Designing a minibinder for an EthD domain-containing protein

The target, an EthD domain-containing protein from a Dehalococcoidia bacterium, has this sequence: MEGRFSRSLLYVLTNCKDPSQDAQFNEWYNHTHLPDVVNSGLLQNPIRFVKATDSPDDQQPRYLATYESDSDDPARLMDEVTKMAVRLDELGRVHPAIDVAFVGMLRRIEGGYWSRSCNHKVNGVMAVFTNCSDPSRDEEFNHWFNDNHESDILSTGGFNADYRYEDINPQPDRGKYLALYESGIDPLKAEEMMDAHREWFVQNNRRTDLSRPVSRTVYRRIRPPV

Our starting design, an 87-residue minibinder, has this one: VDEKVEKALDKLQDASDEFFKNYYATKDPKKRKRLLKKAIKKSKKLAKAIEKLIKKYPDEAEEELEFLKEVALNRAERYKAKLKAMQ

Predicted starting complex, target first:
Amino acid sequence: MEGRFSRSLLYVLTNCKDPSQDAQFNEWYNHTHLPDVVNSGLLQNPIRFVKATDSPDDQQPRYLATYESDSDDPARLMDEVTKMAVRLDELGRVHPAIDVAFVGMLRRIEGGYWSRSCNHKVNGVMAVFTNCSDPSRDEEFNHWFNDNHESDILSTGGFNADYRYEDINPQPDRGKYLALYESGIDPLKAEEMMDAHREWFVQNNRRTDLSRPVSRTVYRRIRPPV
Amino acid sequence: VDEKVEKALDKLQDASDEFFKNYYATKDPKKRKRLLKKAIKKSKKLAKAIEKLIKKYPDEAEEELEFLKEVALNRAERYKAKLKAMQ
């Protein structure tokens, strides 16, 4: 994130179980939980986001937190993060209203970083999970994504950078591959600019039958403040 | 979208689609090396063509055209790295 292409990314999706505690939950997350995680020495550069839309039909979790590490051993890092989370809970430092919907330990994809600008301002992200529809053609899928698809999306003008990651323990219903598109503007406006090119992408064969989209969610940054 | 930007993007993606089709249709390392060399040359030519558009139309979609030039140059470098790894 922010021009850093870390070797590992922890991708955490949460809800607040009790809507009446949402403000207190976010205060705890921002001022107690994020510092506790960073003070472990395992993870760096936390960014929190809130889902940019409130559609009742959207089942995606409300909050995203991303954490970075330059560890070469994401499986071991995930084990140490799990132990840290247990210790924080045993100490009574975990908010009782937290609902952890997903925890992904992700490894960076070589060649999966593109940037249009040296301006690393992040107002939000578009998070896209995909699978390759044919596992025997996974190299071809990732080559297409890195070299064709990322440049197509960034050319729509709303996103400044893209960071591709691979889940080390993929779940079938979550998608193996993450693309994080950073926006220096309102991320909903950036998505709208991209969507305005949808017919052009279809008419010009800018898509592949190897890409199976799983989810696309737009998040606004909430911590650190913009 | 600026018409020059769309045409440049079309040419970049047509070149990439041709490379993909041919490269993944074969497992022969000799053919793959030749295809990579051709793709490097094509990518550099496209970068030069985009640079000429930037110079000819300096106030029109310069940021977009500069990005597409960088895409072309970065493809050339990625293909060079892939070719080197096969040798």

The site centres on a helical stretch of the target from Glu139 to Ser155. Beside it lie Gly111, the strand carrying Trp114, and Arg116, along with His197, Trp200 and Arg206. The binder faces these with helices 1 and 3. Residues numbered below 100 here are the binder's, and those above are the target's. Every structure and binding outcome we discuss is computed, not measured.

Trial 1. We begin with Q13F+R78E. In helix 1, Gln13 hydrogen-bonds to Asp152 and the Asn148 backbone. In helix 3, Arg78 forms a salt bridge with Asp147, hydrogen-bonds to the Gly111 backbone and rests against Trp114. In silico, the variant's affinity declines relative to the running best, our starting design. No reliable pose emerges. Phenylalanine cannot make glutamine's hydrogen bonds, and glutamate may repel Asp147, so either could be responsible.

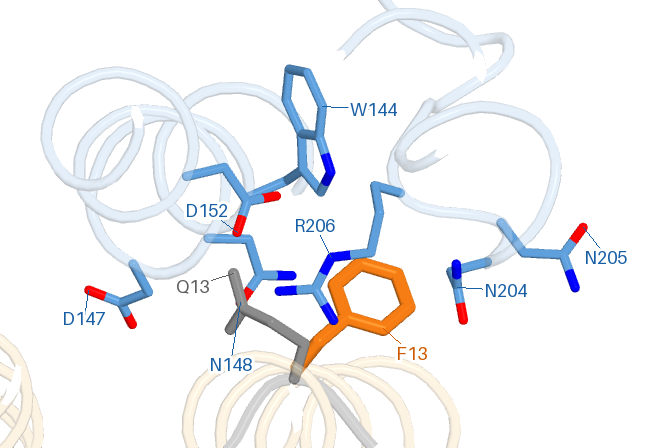
Q13F near Asn148, Asp152 and Arg206, with the old side chain gray, the new one orange and target residues blue. Throughout, dashed lines are the polar contacts of just the one model drawn; some don't hold up in repeat predictions, and the text doesn't count them.

Trial 2. R78Y alone replaces the arginine that touches Gly111, Trp114 and Asp147. This variant is thought to leave the binder less able to bind the target, and it cannot be placed with confidence. Tyrosine could in principle stack on tryptophan, so the missing charge and hydrogen-bonding geometry are the likelier problem.

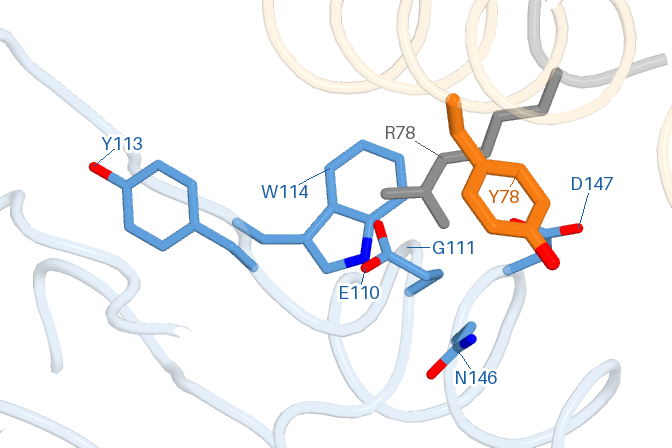
R78Y beside Gly111, Trp114 and Asp147.

Trial 3. D17L replaces a helix 1 aspartate that hydrogen-bonds to Asn148 and pairs with Arg206. With D17L in place, the target is predicted to be engaged far better than by the running best, and we carry it forward. Leu17 packs against Asn148, while Ser16 loses its hydrogen bond to that residue. Aspartate is costly to strip of water, and this acid-rich site may favor nonpolar packing here even at the price of a salt bridge.

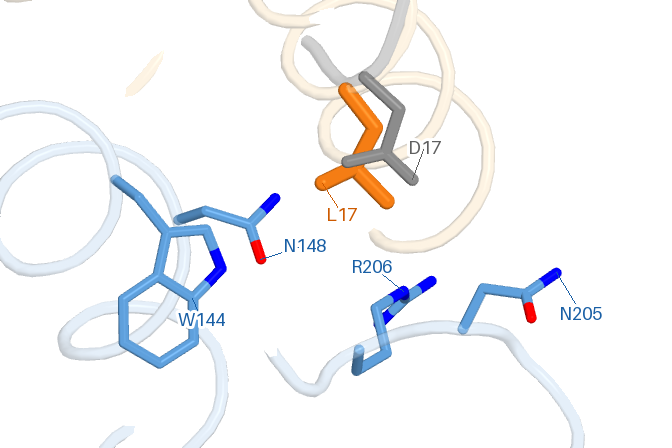
D17L among Trp144, Asn148 and Arg206.

Trial 4. E63L+E64Q+R75M changes helix 3, where both glutamates graze Arg116 and Arg75 hydrogen-bonds to the Asp147 backbone. Computed affinity falls far below the running best, with no dependable pose. Methionine cannot replace that hydrogen bond, and two charges complementary to Arg116 disappear, but we cannot separate these effects.

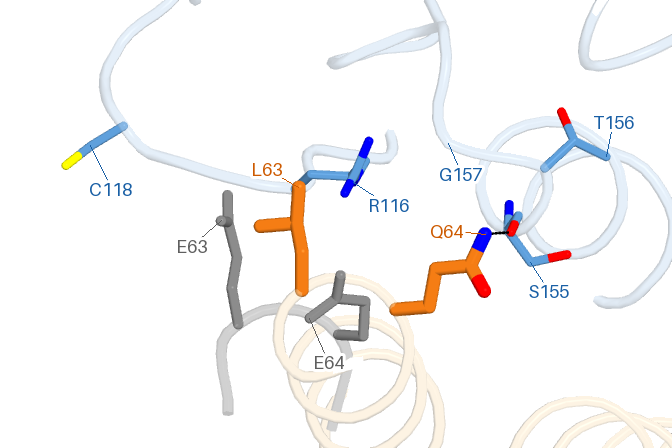
E63L and E64Q near Arg116 and Ser155.

Trial 5. Next comes S16Q+F19Q+Y24R. Ser16 lightly touches Asp147 and Asn148, Phe19 brushes His143, and Tyr24 packs on Glu140 while hydrogen-bonding to His143. The variant is expected to be much less able to bind, and its placement is uncertain. Losing two aromatic rings near His143 may outweigh any attraction between arginine and the nearby glutamates.

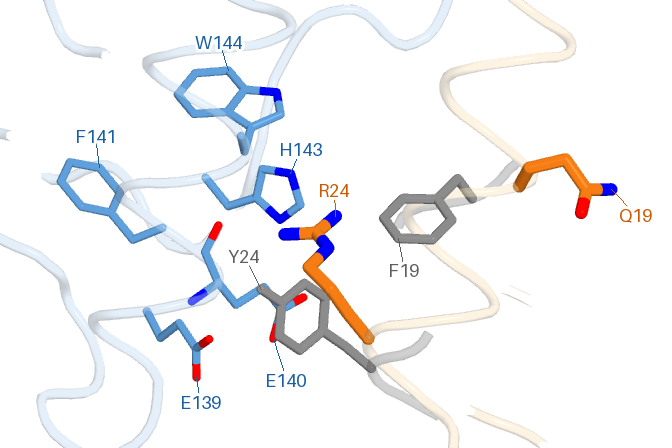
F19Q and Y24R near Glu139, Glu140 and His143, with the variant laid onto the earlier design's pose.

Trial 6. L9V+R78N shortens both Leu9, in helix 1 against Ser155, and Arg78, the partner of Asp147. With these in place, modelled engagement is far worse than for the running best. There is no trustworthy pose to inspect. Asparagine lacks arginine's reach and charge, though valine, a poorer helix former than leucine, may contribute.

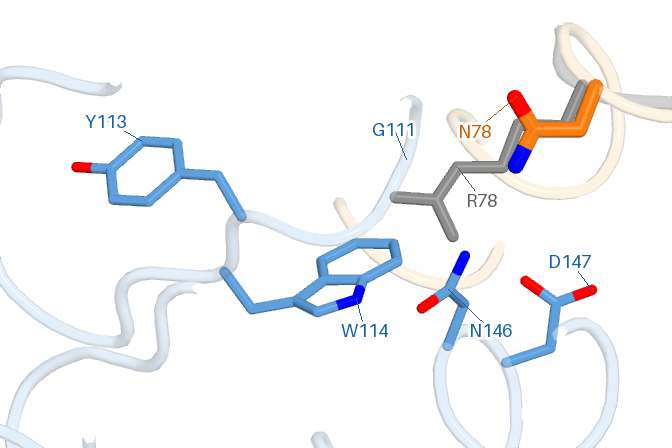
R78N near Gly111, Trp114 and Asp147.

Trial 7. N74W+R75Y alters neighbours in helix 3: Asn74 lies against Trp114, and Arg75 bonds to the Asp147 backbone. In silico, affinity declines sharply relative to the running best. Trp74 still meets Trp114, but Tyr75 only skims the target. The binder shifts, Gln13 loses two hydrogen bonds, and Leu17 leaves Asn148. The two bulky rings probably push helix 1 out of register, despite a few new contacts.

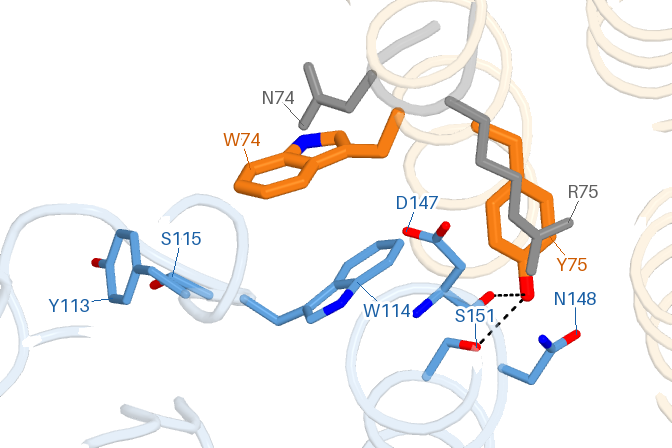
N74W+R75Y near Trp114, Asp147 and Ser151.

Trial 8. L9F enlarges the leucine that rests on Ser155. The variant is predicted to leave the binder less able to bind. Phe9 reaches Ser151 as well as Ser155, but Phe67 and Val71 lose their packing on Ser151, and Gln13 its packing on Asp152. The ring seems to gain contact by crowding out its neighbours.

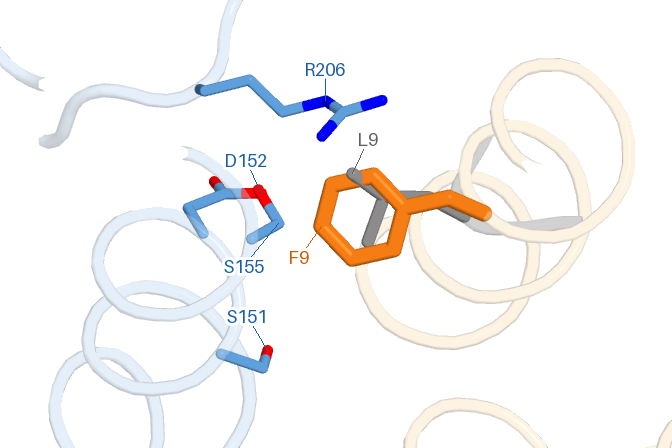
L9F beside Ser151, Asp152 and Ser155.

Trial 9. S16N+E64D changes two residues that make only glancing contact, Ser16 with Asp147 and Asn148, and Glu64 with Arg116. The target is predicted to be engaged better than by the running best, so both substitutions stay. Asn16 hydrogen-bonds to the Asp147 backbone, and Asp64 forms a salt bridge with Arg116. Elsewhere, Leu9 meets Trp200 and Tyr79 bonds to His143. Better-matched polar groups plausibly help, though neither substitution is tested alone.

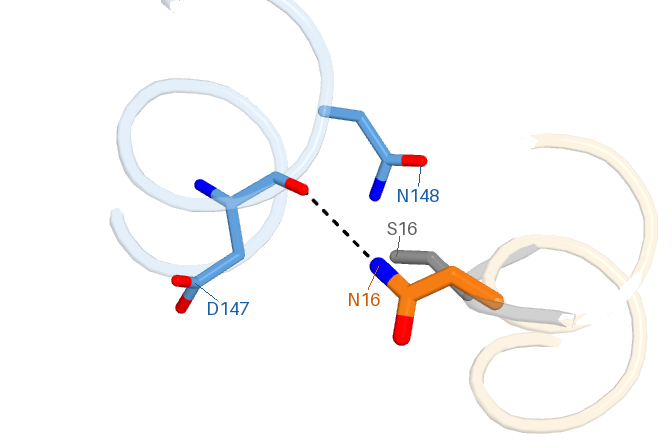
S16N next to Asp147 and Asn148.

Trial 10. In F20Y+F67L+R78A, helix 1's Phe20 starts against His143 and Trp144, helix 3's Phe67 against Ser115, Arg116, Ser151 and Leu154, and Arg78 against Gly111, Trp114 and Asp147. Computed affinity drops far below the running best, and no convincing pose appears. Alanine removes the arginine's interactions, a likely cost given trial 2, but the other substitutions may add to it.

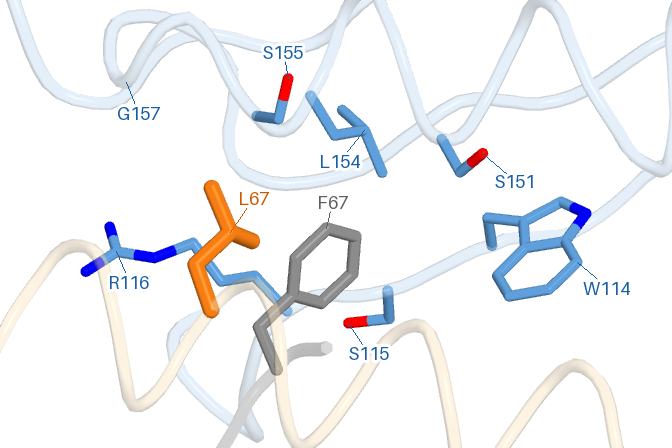
F67L among Ser115, Arg116, Ser151 and Leu154.

Trial 11. Q13M+K82L replaces Gln13, now hydrogen-bonded to Asn148, Ser151 and Asp152, and helix 3's Lys82, which pairs with Glu139. The variant is expected to be far less able to bind, and the model cannot settle on a pose. Both replacements are nonpolar, so they probably leave polar target groups without partners.

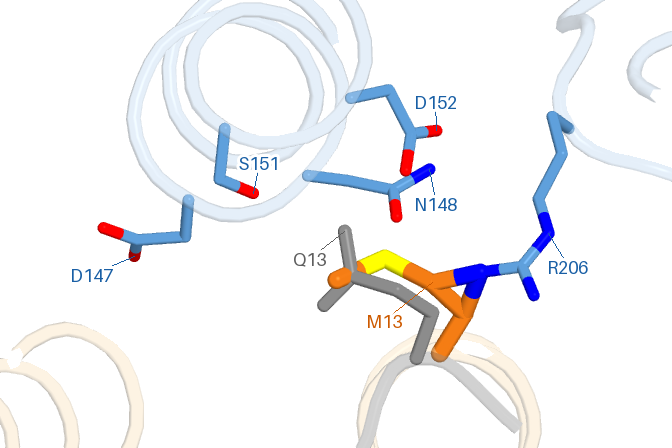
Q13M near Asn148, Ser151 and Asp152.

Trial 12. E6D+D10S acts early in helix 1, where Glu6 grazes Trp200 and Asp10 packs on it while pairing with Arg206. In the model, the target is engaged about as well as by the running best, which we keep. Asp6 has no lasting contact and Ser10 only faint ones. Asp14 takes over the salt bridge to Arg206, which may compensate.

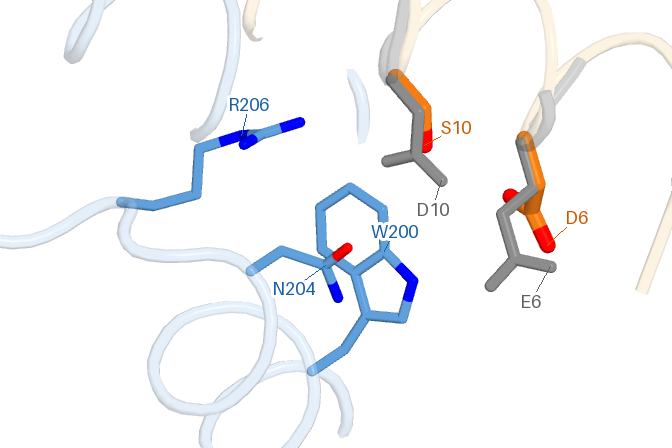
E6D+D10S near Trp200, Asn204 and Arg206.

Trial 13. E6M+L68F+R78Q changes Glu6, at the edge of Trp200, helix 3's Leu68, just touching Ser155, and Arg78, paired with Asp147. In silico, affinity declines steeply relative to the running best. Met6 packs on Trp200 and Phe68 on Ser155, but Gln78 merely brushes Gly111 and Asp147. The added packing apparently cannot make up for the arginine.

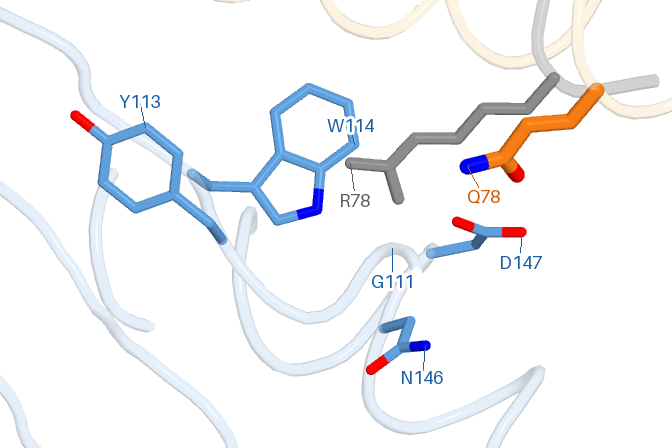
R78Q beside Gly111, Trp114 and Asp147.

Trial 14. F20V+F67Y+E70L changes Phe20, against His143 and Trp144, Phe67, spanning Arg116 and Leu154, and helix 3's Glu70, which skims Trp114. The variant is predicted to be about as able to bind as the running best, and is not carried forward. Val20 keeps His143 but loses Trp144, Tyr67 covers much the same patch as before, and Leu70 stays peripheral. Retaining nonpolar packing at 20 and a ring at 67 may suffice.

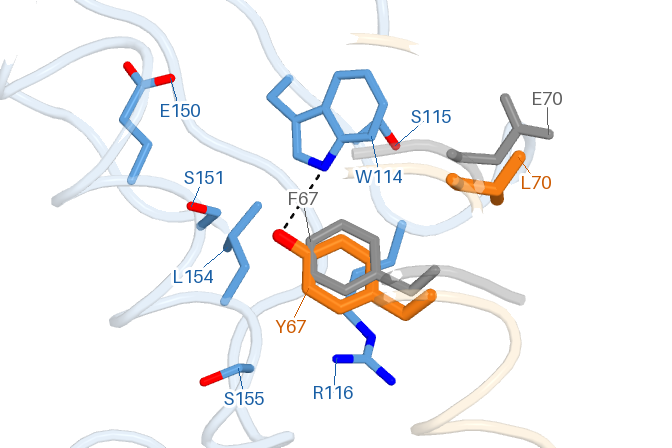
F67Y and E70L near Trp114, Arg116 and Leu154.

Trial 15. In E6R+E18D+N74T, Glu6 starts at the fringe of Trp200, helix 1's Glu18 has no persistent target contact, and Asn74 lies against Trp114. Predicted engagement is better than for the running best, and all three substitutions stay. Arg6 packs on Trp200, Asp10 gains a hydrogen bond to it, and Val1 reaches His197. Thr74 keeps Trp114, while Asp18 stays clear of the target. Arginine's affinity for aromatic rings is a plausible explanation, but its share is not isolated.

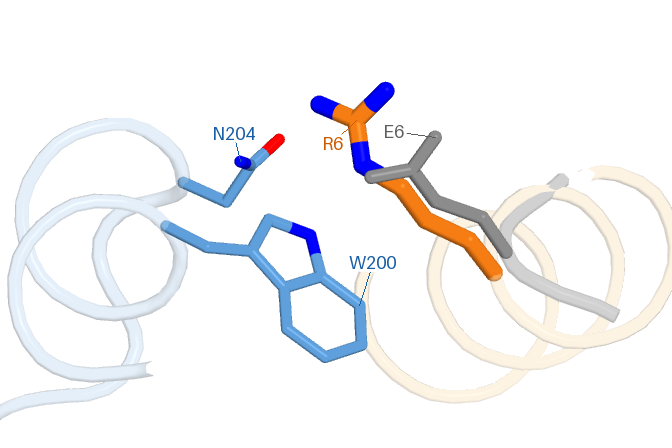
E6R beside Trp200 and Asn204.

Trial 16. L17G+F20N replaces Leu17, on Asn148, and Phe20, on His143, Trp144 and Asn148. Computed affinity falls far below the running best. Gly17 only grazes Arg206, and Asn20 keeps just Trp144. Arg206 loses its salt bridge with Asp10 and sits near the like-charged Arg75. Lost nonpolar cover probably hurts, and glycine may also loosen the helix.

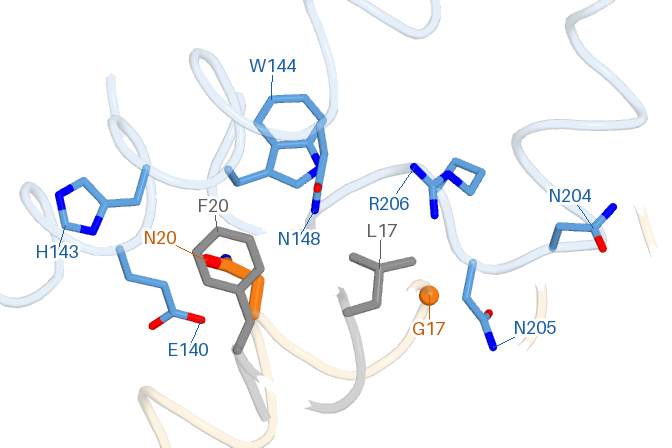
L17G+F20N near His143, Trp144, Asn148 and Arg206.

Trial 17. N16Y+V71T+R78Y changes Asn16, now hydrogen-bonded to Asn148, helix 3's Val71, against Trp114 and Ser151, and Arg78, paired with Asp147. The variant is expected to be much less able to bind and has no reliable pose. R78Y is unfavorable alone, and a bulky residue at 16 or a polar one at 71 may compound that.

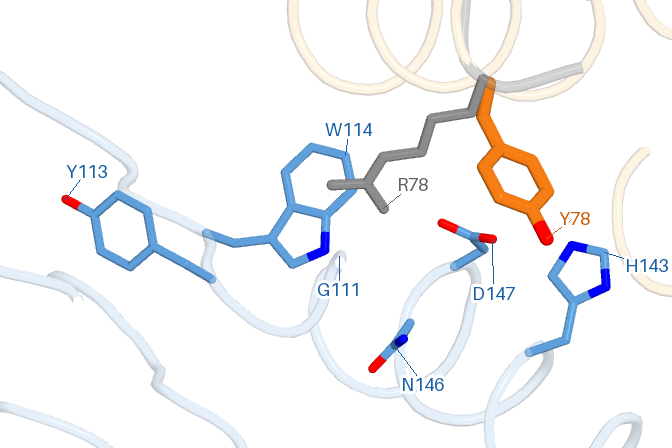
R78Y near Gly111, Trp114 and Asp147, with the variant laid onto the earlier design's pose.

Trial 18. L17Q+F20Y+Y79S replaces Leu17 and Phe20, which both cover Asn148, and helix 3's Tyr79, which packs on and hydrogen-bonds to His143. The target is predicted to be engaged worse than by the running best. Gln17 bonds to the Asn205 backbone instead, Tyr20 keeps His143 and Trp144, and Ser79 loses contact. Asp10 also leaves Trp200. One new hydrogen bond seems too little to repay the lost packing.

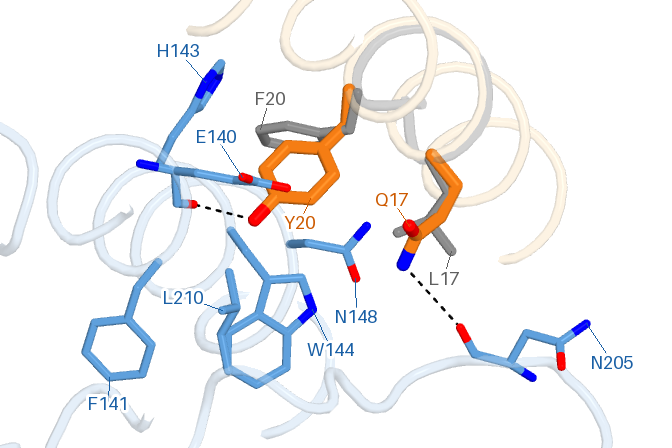
L17Q and F20Y near His143, Trp144, Asn148 and Asn205.

The overall best comes from trial 15 and carries E6R+S16N+D17L+E18D+E64D+N74T. It has a confidently modelled interface and is predicted to bind far better than the start. Its sequence is: VDEKVRKALDKLQDANLDFFKNYYATKDPKKRKRLLKKAIKKSKKLAKAIEKLIKKYPDEAEEDLEFLKEVALTRAERYKAKLKAMQ

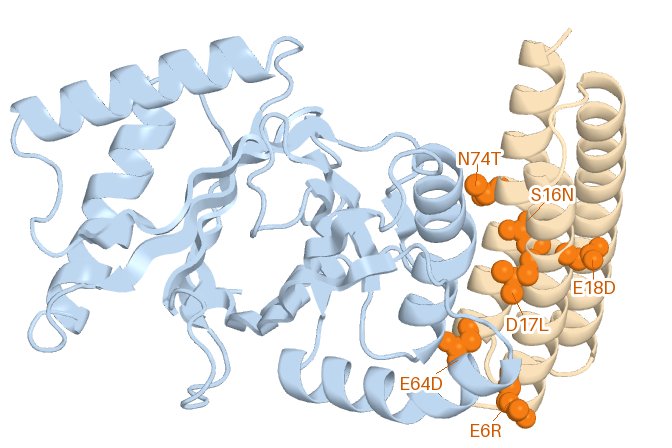
The final complex, with the target pale blue, the binder pale orange and side chains that differ from the start as orange spheres.

So what does this target want? The predictions favor leucine at 17 against Asn148, our clearest single gain, and arginine at 78, joining Gly111, Trp114 and Asp147. Every variant lacking that arginine fares worse.

Evidence from combined substitutions is less direct. It favors hydrogen-bonding side chains at Gln13, Asn16 and Arg75 along the target's Asp147 to Asp152 stretch, Tyr24 and Tyr79 at His143, and Asp64 and Lys82 opposite Arg116 and Glu139. Position 20 suits a nonpolar residue and 67 an aromatic one, while Val71 and Thr74 offer compact packing on Trp114. Around Trp200, the favored design uses Arg6, Leu9 and Asp10, with some latitude at 6 and 10.

The predictions argue against added bulk at 9 or at 74 and 75 together, against stripping the nonpolar cover from 17 and 20, and against trading the polar partners at 13 and 82 for hydrophobic side chains.